# Replacements in a nanobody against a VaFE repeat protein

The target is a VaFE repeat-containing surface-anchored protein from the Terrabacteria group.

Target sequence: KVAEHKDIEDDGQTVLITERIIKIHTTATDKDGNKEIEAGKDVTIIDTVTLEGLEVGTQYKLVGWQMLKEENAELLINGKRVESDYTFTADSETMKAEVAFTFDATSLDGKQLVTFEELYDLSNPDEPV

Starting nanobody, numbered sequentially along the chain: EVQLLESGGGLVQPGGSLRLSCAASGFTFSEYSMSWVRQAPGKGPEWVSGILRYTGATYYAASVKGRFTISRDNSKNTLYLQMNSLRAEDTAVYYCARKEGGLGRSLGGPRGQGTLVTVSS

All structures and outcomes here are computed predictions, and no binding has been measured.

## Y54L and G101P

Binder Y54, in CDR2, rests against target I46, E98 and A100, while G101, in CDR3, grazes target Y86, F88, T89 and M95. Carrying Y54L and G101P, the binder has a far weaker predicted interaction than the starting design, which remains the current lead. No reliable pose emerges. Lost aromatic surface or a constrained CDR3 backbone could be responsible.

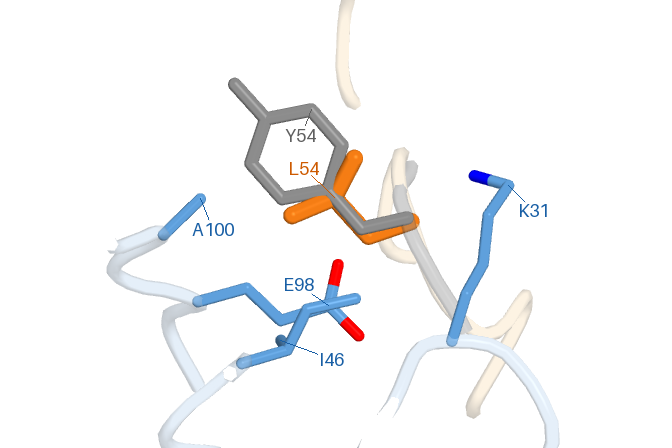
Y54L, with the old side chain in gray, the new in orange, and target K31, I46, E98 and A100 in blue. Throughout, dashed lines are the polar contacts of just the one model drawn; the discussion ignores those that don't recur across predictions.

## L103F and S106T

In CDR3, L103 shares a backbone hydrogen bond with target K96, and S106 hydrogen-bonds to target D91. The L103F/S106T mutant shows a large loss of predicted affinity. It cannot be placed with confidence, perhaps because the added bulk crowds the loop.

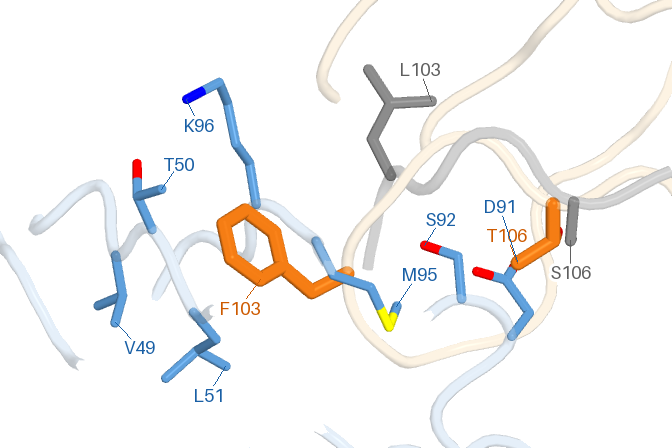
L103F and S106T, overlaid on the lead's pose near target D91, S92, M95 and K96.

## Y54S and G102N

Binder Y54 covers the target's I46/A100 patch, and G102 in CDR3 skims target Y86 and M95 to A97. Introduce Y54S and G102N, and predicted binding falls sharply. The binding mode is uncertain. Serine probably covers less of the patch, and asparagine may not fit where glycine does.

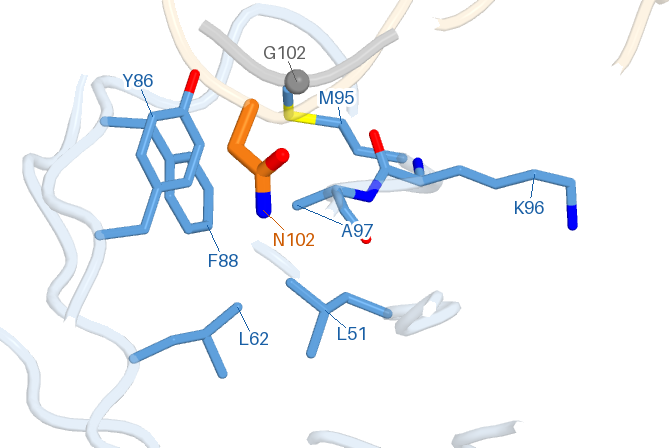
G102N, overlaid on the lead's pose near target Y86, M95, K96 and A97.

## T55R and K99A

T55 in CDR2 touches target I46 and hydrogen-bonds to target E98, while K99 in CDR3 forms a salt bridge with target D91. With T55R and K99A, the modelled interaction is much weaker than the current lead's. No convincing complex forms. Alanine cannot keep the salt bridge, and arginine, despite its charge, may be too long to serve E98.

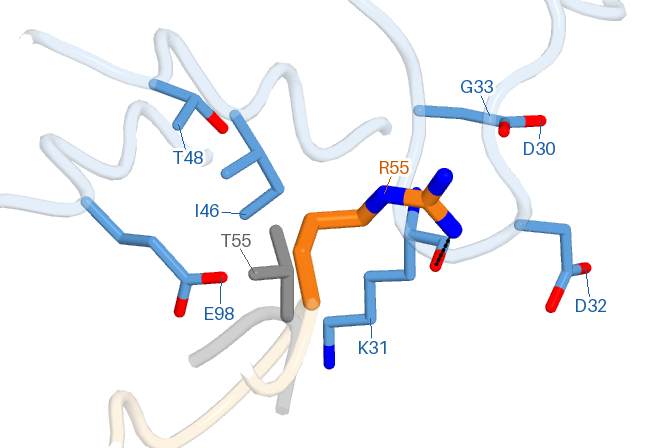
T55R beside target D30, K31, I46, T48 and E98.

## T55S and L103F

Binder T55 both packs and hydrogen-bonds at target E98, and L103 pairs with the backbone of target K96. The T55S/L103F mutant suffers a steep drop in predicted affinity, leaving no dependable pose. Serine keeps the hydroxyl but loses a methyl group. Both L103F mutants fare badly, which casts suspicion on phenylalanine without isolating it.

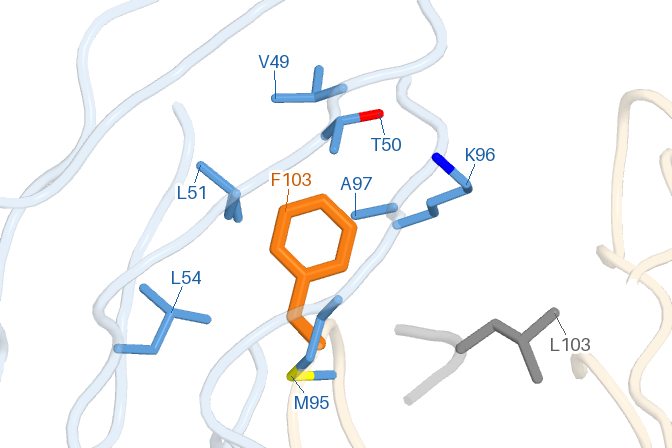
L103F, overlaid on the lead's pose near target L51, M95 and K96.

## Y54V and Y59W

These CDR2 tyrosines lie on target strands, Y54 around I46 and Y59 against K96. Make the Y54V and Y59W replacements, and computed binding declines greatly. The new contacts are unresolved. Valine may be too short to span the patch, or tryptophan too broad to settle along the lysine.

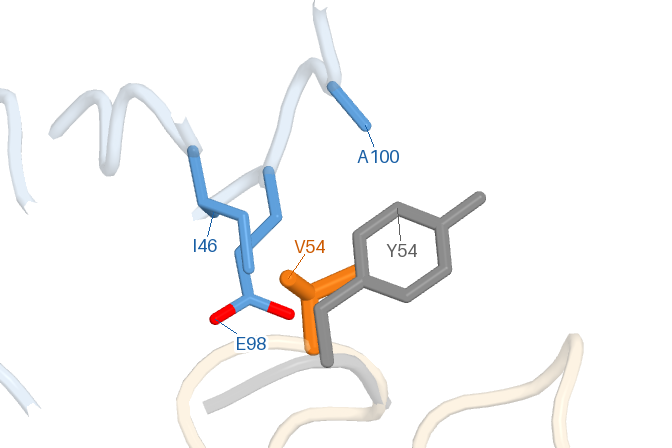
Y54V, overlaid on the lead's pose near target I46, E98 and A100.

## R53I and L103A

R53 in CDR2 leans on target Y86 and hydrogen-bonds to target E98, while L103 holds the same strand at target K96. Bearing R53I and L103A, the binder is predicted to interact far more weakly than the current lead. Its placement is unclear. Isoleucine cannot donate a side-chain hydrogen bond, and alanine, though capable of backbone pairing, may support the loop less well.

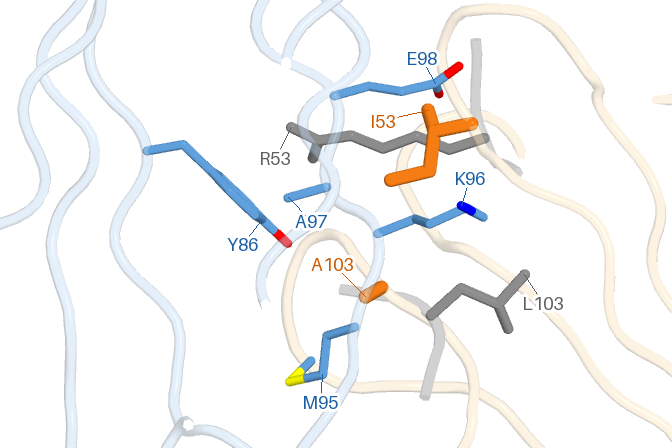
R53I and L103A, overlaid on the lead's pose near target Y86, K96 and E98.

## G101M and G102D

Both binder glycines pass lightly over target Y86 and M95. For the G101M/G102D mutant, the prediction is a large affinity loss, with no trustworthy pose. Glycine takes little room and permits unusual backbone angles, and this stretch of CDR3 may need either property.

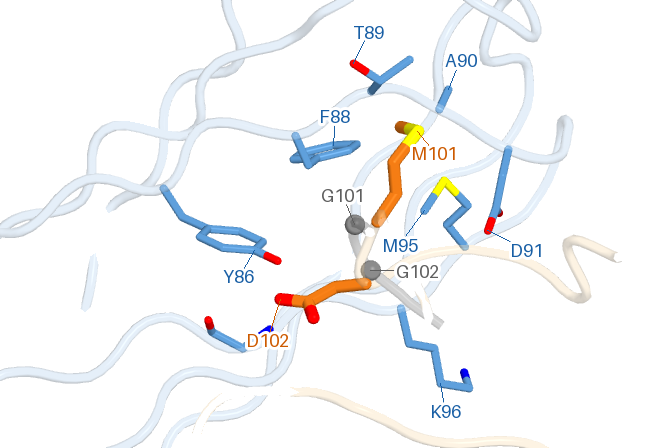
G101M and G102D, overlaid on the lead's pose near target Y86, F88 and M95.

## E100P and R105P

In CDR3, E100 has no stable target contact and R105 only brushes target S92. Introduce E100P and R105P, and predicted binding improves, making this mutant the current lead.

Neither proline contacts the target steadily, but the pose shifts. Framework W47 meets target D91 and S92, and binder L52 reaches target A97, while R53 and L103 lose their bonds to the target backbone. The contacts offer no clear explanation, though the prolines may help preorganize the loop.

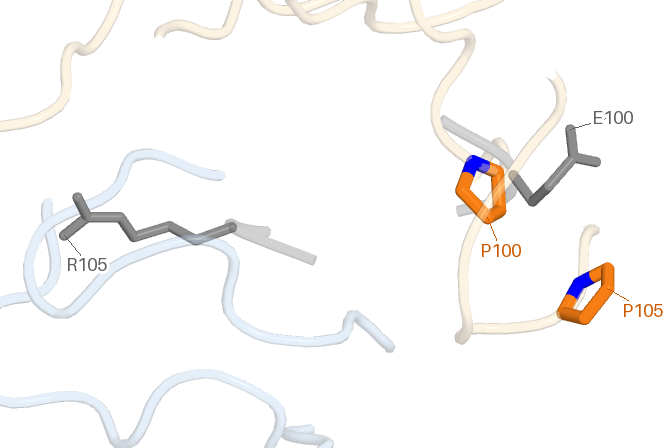
E100P and R105P, with the previous binder overlaid on the new pose and no target residue near enough to draw.

## R53M and Y59R

Binder R53 now only grazes target E98, while Y59 hydrogen-bonds to target D91 and lies against M95 and K96. Carrying R53M and Y59R, the binder has a far weaker modelled interaction than the current lead. No pose is well supported. Arginine at 59 removes a ring and may be repelled by target K96, although R53M could also contribute.

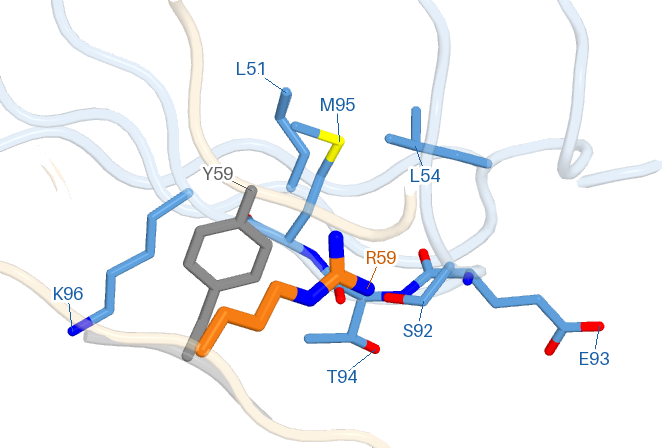
Y59R, overlaid on the lead's pose near target S92 to K96.

## P100D and L107V

Neither P100 nor L107 in CDR3 has a lasting target contact. The P100D/L107V mutant gains predicted affinity and becomes the current lead, retaining P105.

D100 just reaches target Y86, and V107 makes no steady contact. In another shift of pose, binder R53 regains target Y86 and its bond to the E98 backbone, and the binder's G101 backbone bonds to Y86. The W47 contacts and the packing against target A97 disappear. The benefit seems indirect, perhaps arising from loop shape.

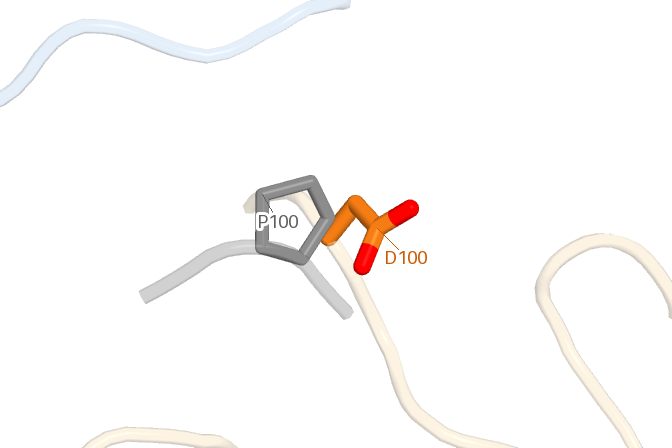
P100D, with no target residue near enough to draw.

## L52E and P105N

L52 in CDR2 sits against target K96 and E98, and binder P105 skims target S92 and T94. Put in L52E and P105N, and expected binding deteriorates severely. No credible pose remains. Glutamate may be repelled by target E98, and removing proline may loosen CDR3.

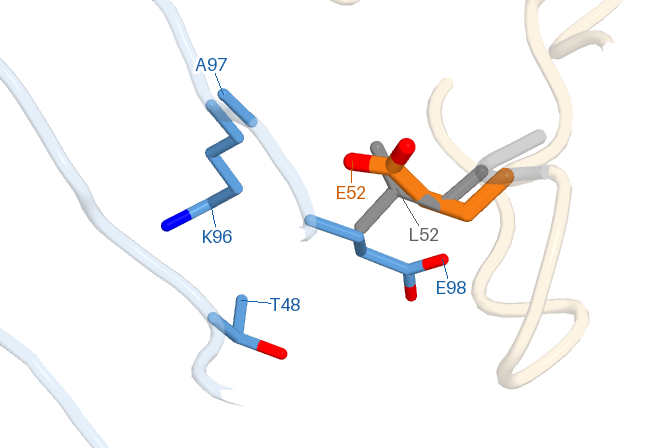
L52E beside target T48, K96, A97 and E98.

## D100P and S106G

Binder D100 lightly touches target Y86, while S106 packs against and hydrogen-bonds to target D91. With D100P and S106G, the predicted interaction is stronger than the current lead's, and both replacements carry forward.

P100 now makes a backbone hydrogen bond with target T89 and rests on D91. G106 gives up serine's bond, but the binder's G108 backbone bonds to D91, and P105 settles against target S92. Glycine may let the loop reseat, and removing aspartate may ease repulsion from D91. Proline at 100 has no steady contact in the earlier E100P mutant, so its role appears to depend on its neighbours.

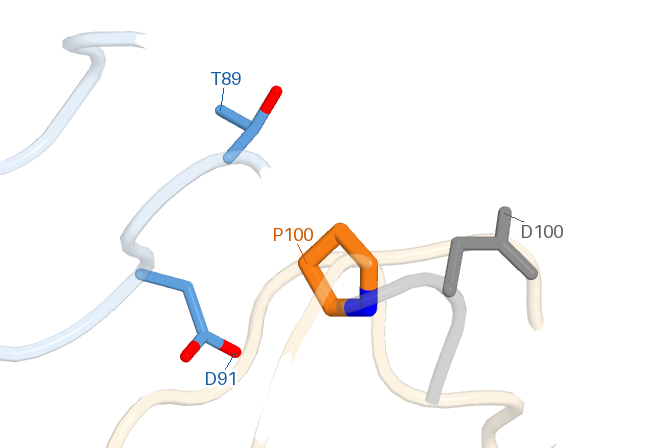
D100P beside target T89 and D91.

## Y54F and T55V

Binder Y54 and T55 both contact target I46 and E98, with the T55 hydroxyl bonding to E98. The Y54F/T55V mutant shows a large predicted affinity loss and cannot be positioned reliably. Each replacement roughly preserves shape but removes a hydroxyl. Losing threonine's bond is a plausible cause, but the two effects cannot be separated.

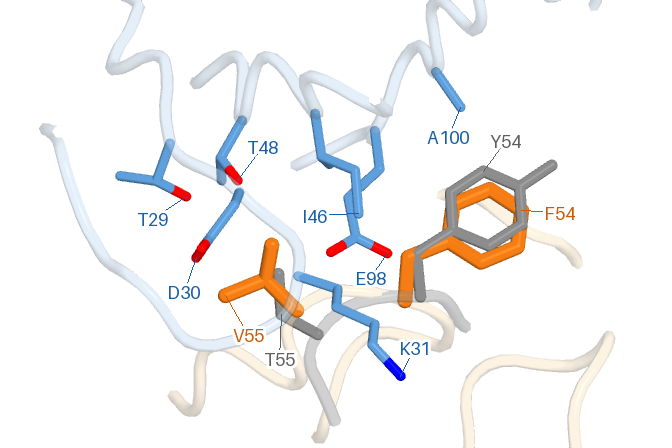
Y54F and T55V beside target I46, T48, E98 and A100.

## G106Y and V107D

Binder G106 and V107 both brush target D91, and G106 also grazes target S92. Introduce G106Y and V107D, and predicted binding drops steeply. The pose moves, neither new residue holds a contact, and binder P100 and G101 lose their bonds to target T89 and Y86. Tyrosine's bulk or a negative charge near D91 may displace the loop.

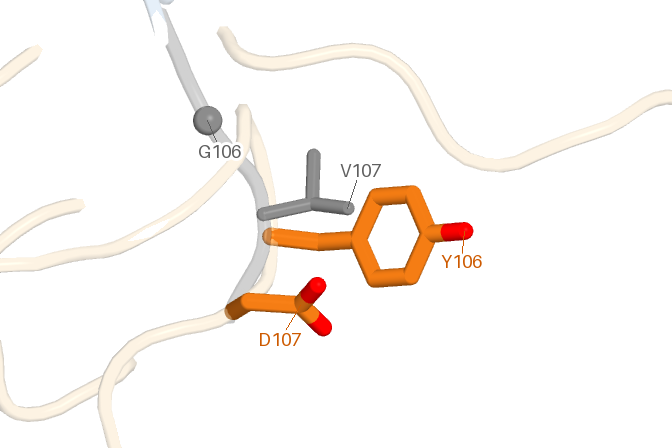
G106Y and V107D, with the previous binder overlaid on the new pose and no target residue near enough to draw.

## P100G and G108N

Binder P100 engages target T89 and D91, and the G108 backbone bonds to D91. Carrying P100G and G108N, the binder has a weaker computed interaction than the current lead. G100 only grazes target Y86, and N108 touches D91 without the bond. Binder G101 and G102 gain backbone bonds to target E98 and Y86 respectively, while R53 leaves Y86. These gains apparently fail to offset the lost contacts or added flexibility.

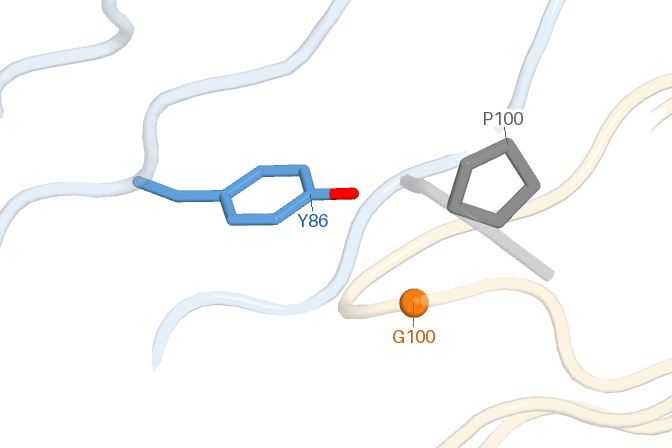
P100G near target Y86, with the previous binder overlaid on the new pose.

## The resulting design

The best design overall is the D100P/S106G mutant, which differs from the start by E100P, R105P, S106G and L107V. Its predicted binding is far better than the starting design's, although confidence in the interface is only moderate.

Final sequence: EVQLLESGGGLVQPGGSLRLSCAASGFTFSEYSMSWVRQAPGKGPEWVSGILRYTGATYYAASVKGRFTISRDNSKNTLYLQMNSLRAEDTAVYYCARKPGGLGPGVGGPRGQGTLVTVSS

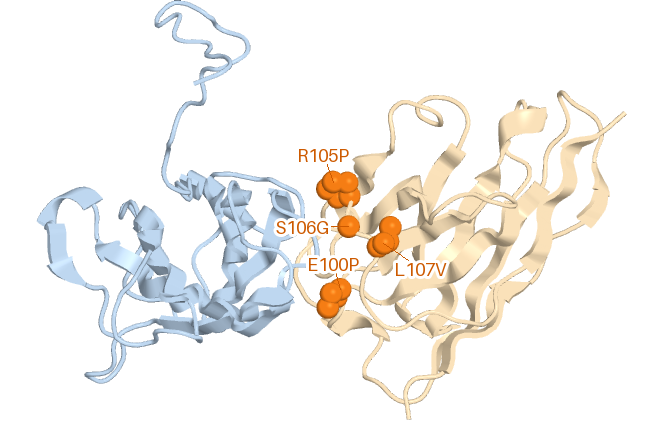
The final complex, with the target pale blue, the binder pale orange, and the side chains changed from the start as orange spheres.

## What this target wants from a binder

The predictions favor keeping CDR2 intact against the target strands bearing I46, K96 and E98. That means nonpolar L52, aromatic Y54 and Y59, a small hydroxyl-bearing T55, and R53 to reach target Y86 and the E98 backbone.

In CDR3, they favor a positive K99 opposite target D91 and a loop shaped for backbone hydrogen bonds to target Y86, T89, D91 and K96. The preferred combination has prolines at 100 and 105, glycines at 101, 102, 106 and 108, leucine at 103 and valine at 107.

They argue against shrinking binder Y54, stripping the hydroxyls from 54 and 55, enlarging L103 or the CDR3 glycines, and placing acids near target E98 or D91. Because every mutant pairs two replacements, these preferences for individual positions remain inferences.